# Editing a minibinder against dihydrofolate reductase

The target is dihydrofolate reductase from Actinomycetes.

Target sequence: MSNTTSSAGRRAASTSPERLGMIWAEAADRIIGKNGAMPWSLPEDLAHFKRTTLGHPVIMGRKTWESFPQKFRPLPERTNIVITRDVASHAELSAAGALPVVSPEEALKVARASSGAEEIWVIGGGEIYAAFAKQANLVVMTVINATPEGDTRSPELSPGWNKSMSEPDTGWLTSANGTKYRIEAWERTA

Starting binder sequence: MKKERIKELYGKFSPEELEENWDLLMYLGLRLQKAARDEDEESDREFEEAERDLDEYLERIRRR

Backbone model:
């Protein structure tokens, strides 16, 4: 009798279930972007993003991949999975260090086979968050105390989600650039 | 013009420096890209500021 069907997906004999997380930064009214780009940046948020995702696979759409300056792609020490149905672009994406896939289902398959797959991080954009919202069990968000214009919003969290962490407990942190922000983690168990 | 200058600025750091300092260098890169979108006085000032910050950061990490 062989265990040829056993793989990373057969985690029956082990530990905690895999965590499928979504990470974003949002301002008032859940704004996360405008015209395919973030209208602001925060050095503390990028450091937080790095700490959270480092060593784990990250799943993103083509626009999010392109929002990073070209010199900084792929994100180091993370498997960079890019979802796009434009298969003509896959050779270019592969040459640039991404793993292009055509669907959320393929993205998860690739992520589960990657180093650090005990946590898998969806990093945007809005359509990609929406595609994983029903499967995700962890959200880590940076909340920016600002009211920028925007055309893309984070998913609304249904009543089954519970806040598991807030930094600070109440109020705001202040960035070196003066922006008020806070970090929250939300979880659900189904 | 600003886009060509950004390429020059990115040429100032090594692959090892980029990997070790990815978060701050990317923050500075995002600031440069944002300031390069427009050609007004405020954007020019923001670009020069980000450029100076990048140079100062590189100087500090190389002082050991």
């Amino acid at each position: 009798m062989s265990n040829t069907t056993s793989s990373a997906g057969r985690r029956a004999a082990s530990t905690s279930p895999e965590r499928l997380g979504m990470i974003w930064a949002e301002a008032a009214d859940r704004i996360i972007g405008k015209n395919g780009a973030m209208p602001w940046s925060l050095p503390e948020d990028l450091a937080h993003f790095k700490r959270t995702t480092l060593g784990h696979p990250v799943i993103m759409g083509r626009k999010t991949w392109e929002s990073f300056p070209q010199k900084f792609r792929p994100l180091p020490e993370r498997t960079n999975i890019v979802i796009t149905r434009d298969v003509a672009s896959h050779a270019e994406l592969s040459a640039a260090g991404a793993l292009p896939v055509v669907s959320p289902e393929e993205a998860l398959k690739v992520a589960r086979a990657s180093s650090g797959a005990e946590e898998i991080w969806v990093i945007g954009g809005g359509e990609i968050y929406a595609a994983f919202a029903k499967q995700a069990n962890l959200v880590v968000m940076t909340v920016i105390n600002a009211t920028p214009e925007g055309d893309t919003r984070s998913p609304e969290l249904s009543p089954g989600w519970n806040k598991s962490m807030s930094e600070p407990d109440t109020g705001w942190l202040t960035s070196a650039n003066g922006t008020k922000y806070r970090i929250e983690a939300w979880e659900r168990t189904a | 013009m600003k886009k060509e200058r950004i390429k020059e600025l990115y040429g100032k750091f090594s692959p090892e420096e980029l990997e070790e300092n990815w978060d701050l260098l990317m923050y500075l890169g995002l600031r440069l890209q944002k300031a390069a979108r427009d050609e007004d006085e405020e954007s020019d000032r923001e670009f020069e500021e980000a450029e100076r910050d990048l140079d100062e950061y590189l100087e500090r990490i190389r002082r050991r």

Every structure and every effect on binding described here is a computational prediction, and none has been measured.

## The contacts with the target's K71 and F72

The first step combines Y10E in the binder's first helix with L18Q in its second. Y10 rests against the target's P69, K71 and F72, and L18 against K71 and F72. The modelled interface improves, and this design becomes the incumbent. E10 touches only K71, while Q18 keeps both of the leucine's partners and adds a hydrogen bond to the K71 backbone. Elsewhere, the binder's Y27 gains a hydrogen bond to the target's N177, and its W22 loses one to the F72 backbone. An acid and an amide plausibly suit the surroundings of an exposed lysine, though the credit cannot be divided between them.

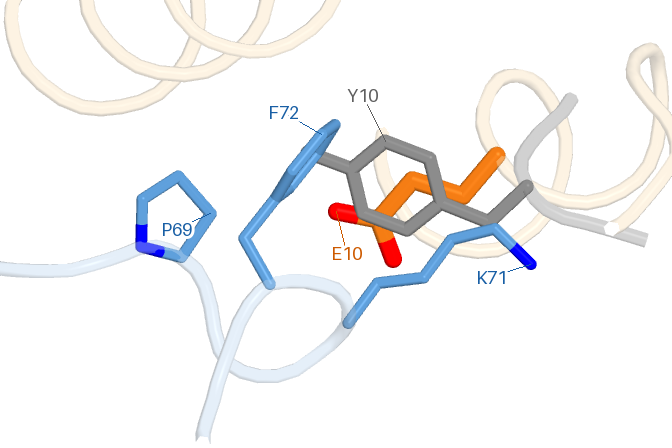
Y10E beside the target's P69, K71 and F72, with the old side chain in gray, the new one in orange and target residues in blue. The close-ups each come from a single predicted structure, whose polar contacts are dashed; the text follows the consensus of the predictions, so the two can differ.

Step 2 revisits both positions with E10Q and Q18P, replacing the glutamate that touches K71 and the glutamine bonded to its backbone. The modelled interface deteriorates sharply, and no reliable binding mode emerges. Proline cannot supply that bond and may distort helix 2, while Q10 gives up a charge complementary to the lysine.

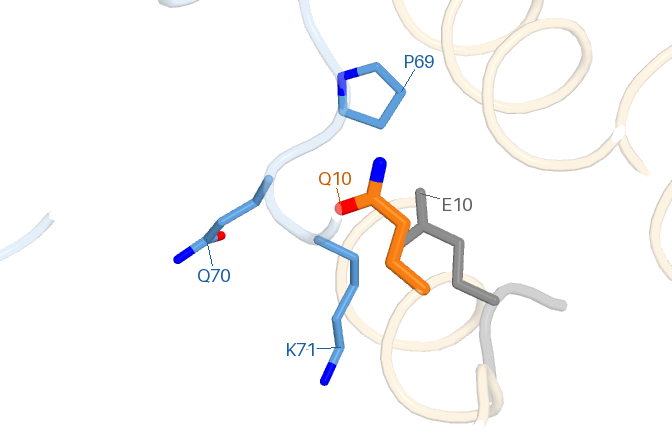
E10Q with the target's P69, Q70 and K71.

D23I and M26E follow in step 3. In helix 2, D23 lies against the target's L46 and A47, and M26 sits among L46, F68, P69 and F72. A severe deterioration follows, leaving the binder's placement uncertain. The likelier cause is E26, since burying a carboxylate among nonpolar side chains costs it its water without offering a partner.

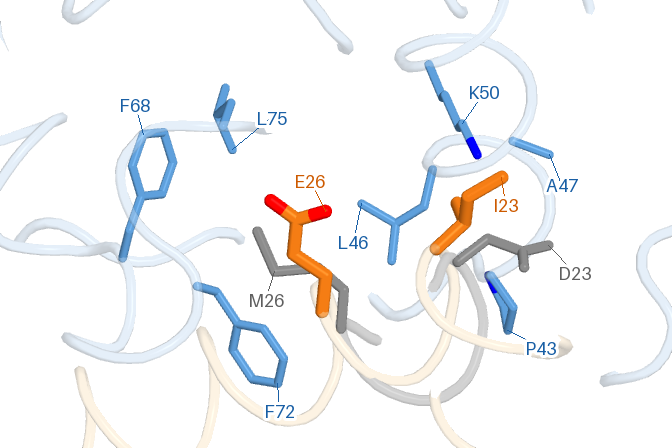
M26E and D23I near the target's L46, A47, F68 and F72.

Step 4 pairs the reversion E10Y with L24F in helix 2, where the leucine touches the target's P43; E10 again starts from its contact with K71. The modelled interface deteriorates greatly. Y10 reaches K71 and F72, but the binder's F13 loses both, Q18 trades its bond to the K71 backbone for one to the side chain, and F24 finds no lasting partner. The tyrosine may be displacing its neighbours, although the lost P43 contact could matter too.

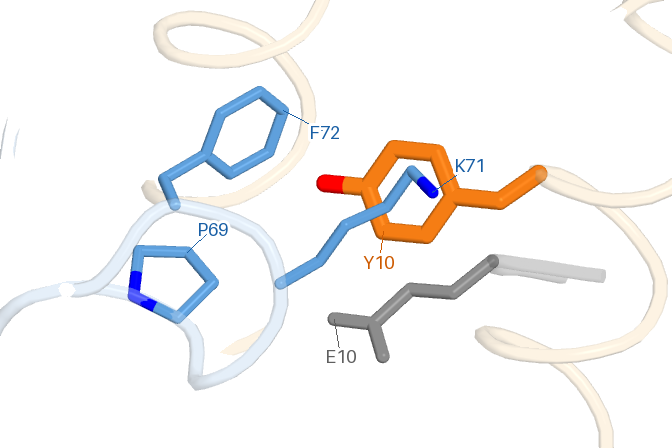
E10Y against the target's P69, K71 and F72.

## Helix 2 along the target's loops and L46

Step 5 moves further along binder helix 2 with K34A and R37Y. The lysine lies against the target's P39, and the arginine against the target's A37. Here too the modelled interface deteriorates heavily. A34 makes no persistent contact, and Y37 only grazes the target's N35. Such peripheral losses do not readily explain so large an effect.

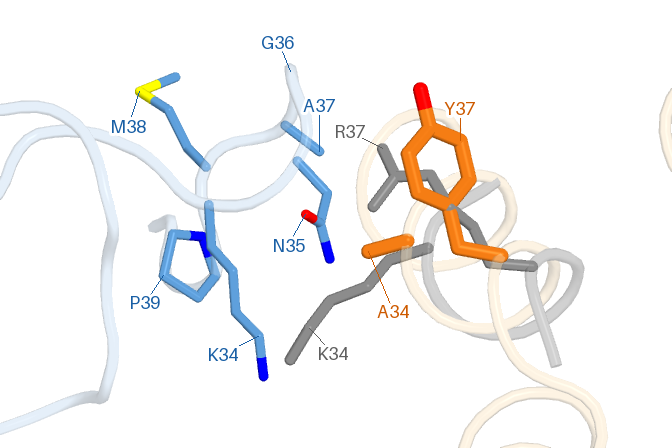
The binder's R37Y and K34A beside the target's N35, A37, M38 and P39.

In step 6, D23V replaces the aspartate against L46 and A47, and K34N replaces the lysine against P39. The modelled interface improves, and both edits pass into the incumbent. V23 keeps the same partners, N34 has no stable one, and the binder's W22 picks up the target's L75. The aspartate's initial salt bridge to the target's K50 was already absent from the incumbent, so a small hydrophobic residue probably fits its remaining neighbours better. The valine's contribution is not isolated, however.

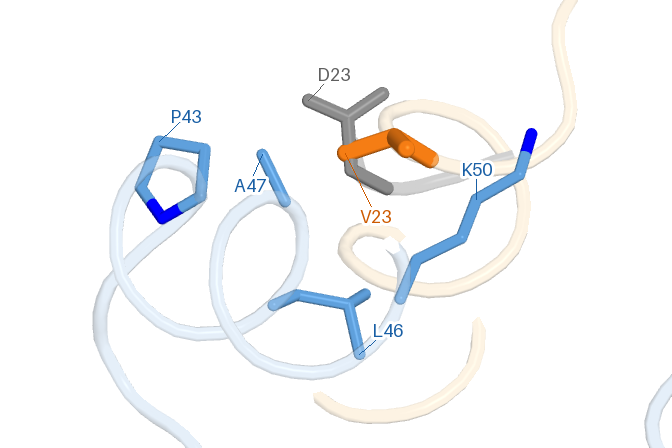
D23V among the target's P43, L46, A47 and K50.

Step 7 makes W22M and L25I in helix 2. The tryptophan spans the target's L46, K50, F72, L75 and P76, and the leucine leans on F72. The modelled interface deteriorates so far that the binder has no dependable position. Methionine probably cannot cover the surface that the broad indole ring does, and a branch close to the backbone at position 25 may compound the loss.

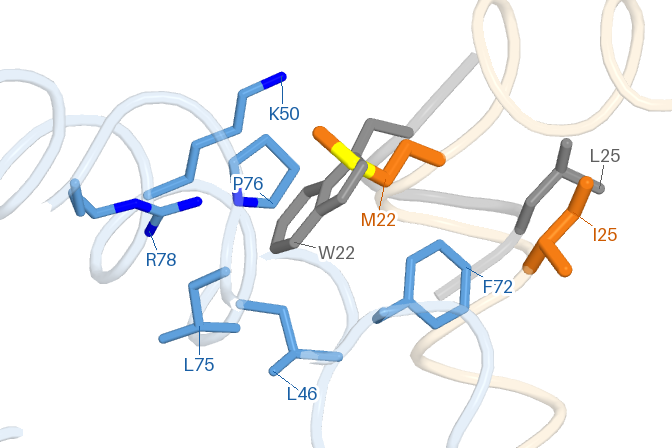
W22M and L25I with the target's L46, K50, F72, L75 and P76.

Two glutamines change in step 8, through Q18N and Q33I. Q18 bonds to the backbone of the target's K71 and touches F72, while Q33, later in helix 2, bonds to the backbone of S67 and touches P69. The result is a large deterioration. N18 no longer holds any contact, and I33 retains P69 without the hydrogen bond. New contacts from the binder's P15 and N34 do not compensate. Asparagine appears too short, and isoleucine has no polar group to offer.

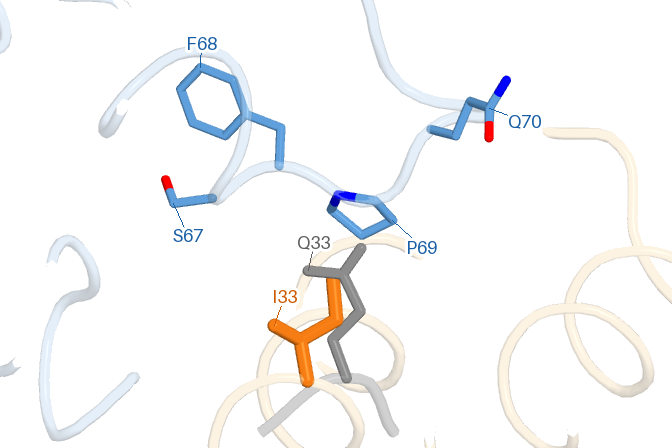
Q33I next to the target's S67, F68, P69 and Q70.

Step 9 introduces M26L, in the cluster formed by the target's L46, F68, P69 and F72, together with R37V, whose arginine only brushes the target's A37. The modelled interface is essentially unchanged, and the incumbent stays. L26 keeps every partner except F68, and V37 has no consistent contact. Set beside step 3, this suggests that position 26 needs hydrophobic bulk more than methionine itself, and that the arginine contributes little.

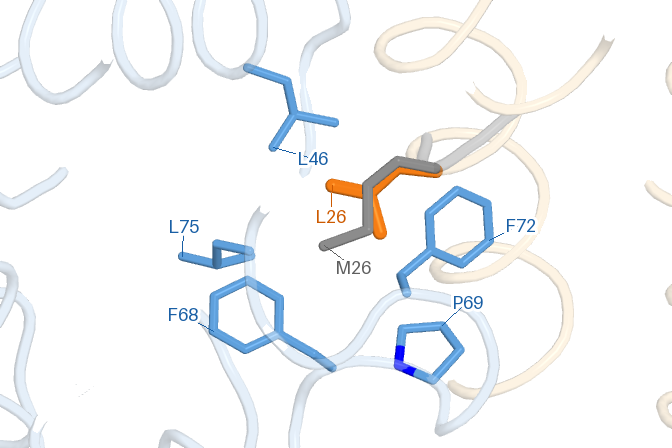
M26L among the target's L46, F68, P69, F72 and L75.

## The residues around the target's P69 and F72

V23T and L25Y make up step 10, altering the valine against L46 and A47 and the leucine against F72. The modelled interface deteriorates drastically, with no credible bound arrangement. Threonine preserves the valine's shape but brings a hydroxyl to a nonpolar patch, and tyrosine may be too large for the space beside F72.

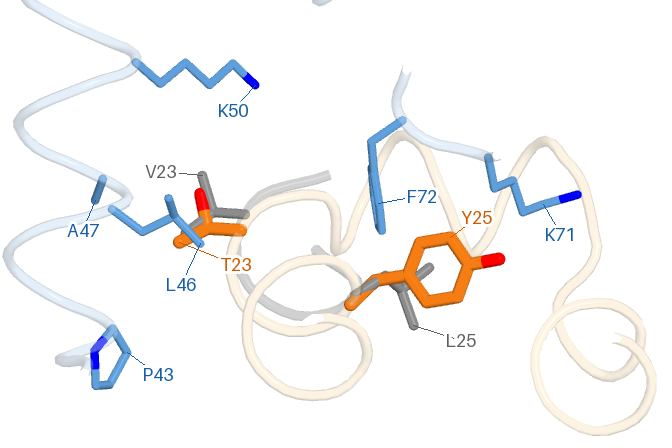
V23T and L25Y near the target's L46, A47, K71 and F72.

Step 11 tries E10I with L25F. In the incumbent, E10 touches the target's K71 and bonds to it through its own backbone, while L25 still meets F72. Again the deterioration is large and the placement unresolved. Isoleucine removes the charge near K71, and phenylalanine may crowd F72. Every replacement of L25 has accompanied a steep decline, but always with a second edit, so a preference for leucine remains an inference.

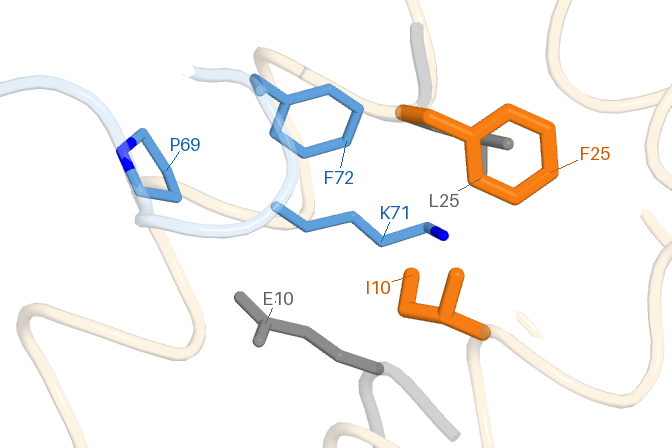
E10I and L25F beside the target's P69, K71 and F72.

Step 12 applies Q18F and Q33A to the glutamines that bond to the backbones of the target's K71 and S67. The modelled interface deteriorates steeply, and the prediction settles on no clear complex. Neither new side chain can form a hydrogen bond, which supports the reading from step 8 that at least one of these polar contacts helps position the helix.

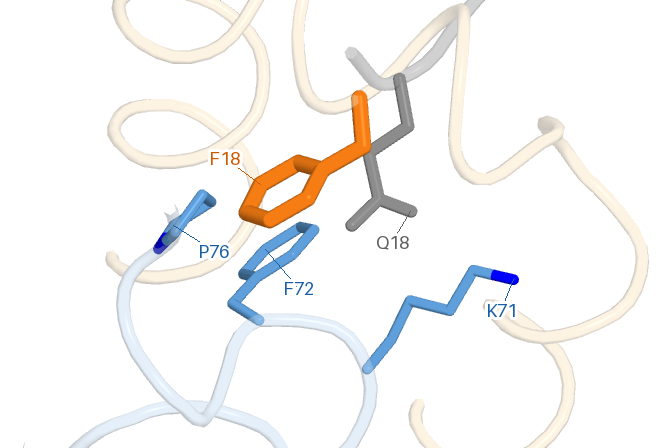
Q18F with the target's K71, F72 and P76.

In step 13, E10Y returns alongside N34V. The glutamate contacts the target's K71, whereas the asparagine has no regular partner. A major deterioration leaves the binder without a trustworthy position. Valine is a poor helix former and could contribute, but the loss of E10 is shared with steps 2, 4 and 11, which points toward a preference for the acid.

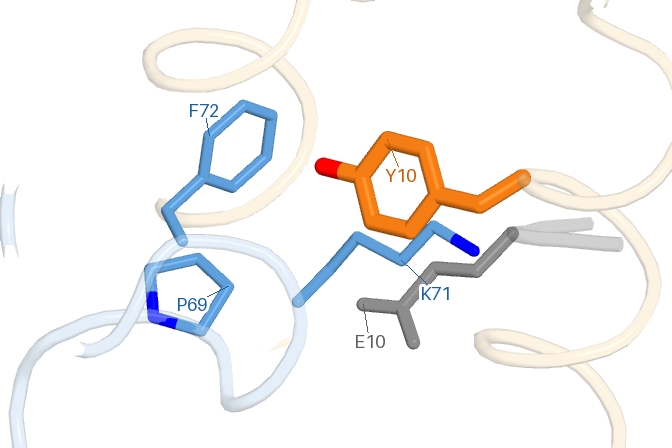
E10Y near the target's P69, K71 and F72.

## The flanks of helix 2, from P43 to P69

Step 14 combines L24M and G29L. L24 rests on the target's P43, and G29 scarcely reaches P69. The modelled interface improves, making this the new incumbent. M24 preserves the P43 contact that phenylalanine lost, and L29 lies against both P69 and F72. Leucine probably fills space that glycine left empty and should also steady the helix, though the methionine may share in the gain.

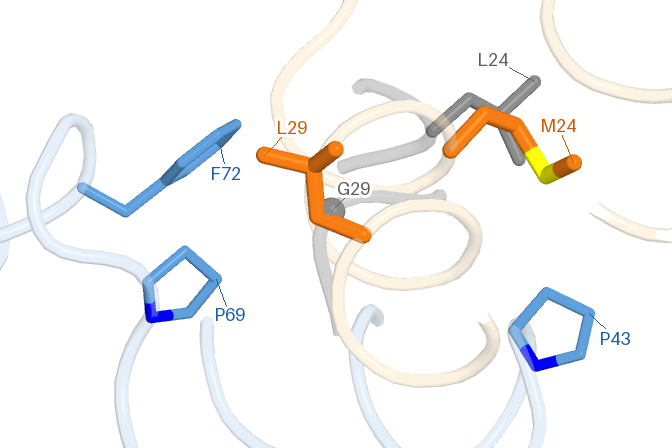
G29L and L24M with the target's P43, P69 and F72.

Step 15 changes two aromatic residues, with F13H and Y27F. F13, in the loop between the binder's first two helices, contacts the target's K71 and F72 and bonds to K71 through its backbone. Y27 lies along S41, L42, P43 and L46 and bonds to N177. The modelled interface deteriorates profoundly, and no convincing complex is predicted. Phenylalanine lacks the hydroxyl needed to bond to N177, and histidine is a more polar partner for F72; either could be responsible.

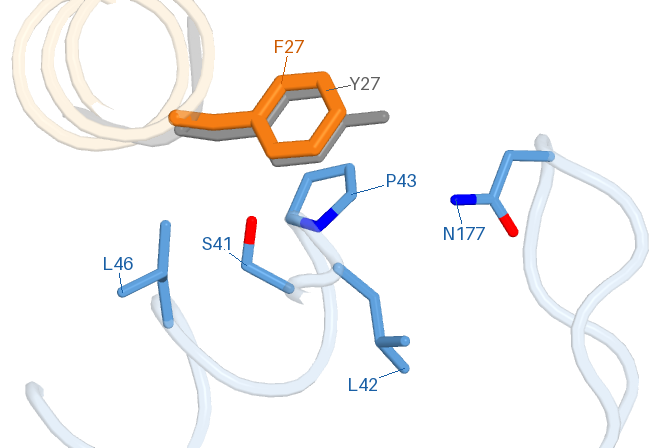
Y27F beside the target's S41, L42, P43, L46 and N177.

## What the target asks of a binder

The best design is the incumbent from step 14, carrying Y10E, L18Q, D23V, L24M, G29L and K34N. Its modelled interface is confidently predicted and greatly improved over the start.

Final binder sequence: MKKERIKELEGKFSPEEQEENWVMLMYLLLRLQNAARDEDEESDREFEEAERDLDEYLERIRRR

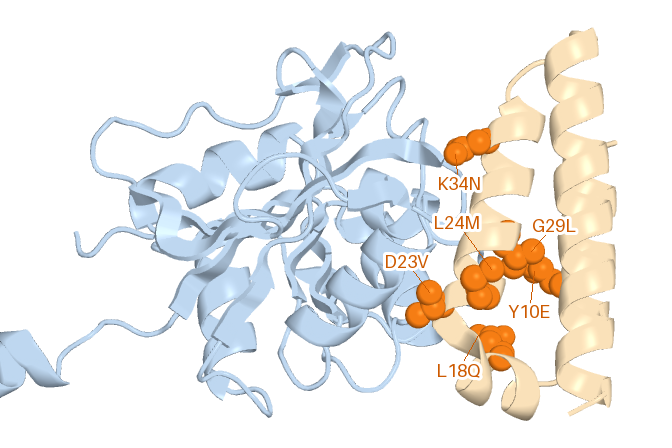
The whole final complex, with the target in pale blue, the binder in pale orange and side chains that differ from the start as orange spheres.

The predictions favor a hydrophobic face on helix 2 laid across the target's P43, L46, P69 and F72. Binder position 22 appears to need a broad aromatic ring, and position 26 an uncharged, hydrophobic chain such as methionine or leucine. Around them, the favored residues are valine at 23, methionine at 24, and leucine at 25 and 29, with the unedited L30 touching L46 and P69. F13 covers F72 from the adjoining loop.

At the rim, the predictions favor polar groups with the right reach: glutamate at 10 beside the target's K71, glutamines at 18 and 33 for the K71 and S67 backbones, and tyrosine at 27 for N177. The binder's N34 bonds to the target's M38 backbone in the final model, but that bond comes and goes between designs, and position 37 tolerates valine.

Because the edits always come in pairs, each preference is provisional. The predictions nevertheless argue against a charge at 26, a smaller residue at 22, aromatic rings at 10, 24 or 25, and shortening or removing the side chains that make the rim's hydrogen bonds.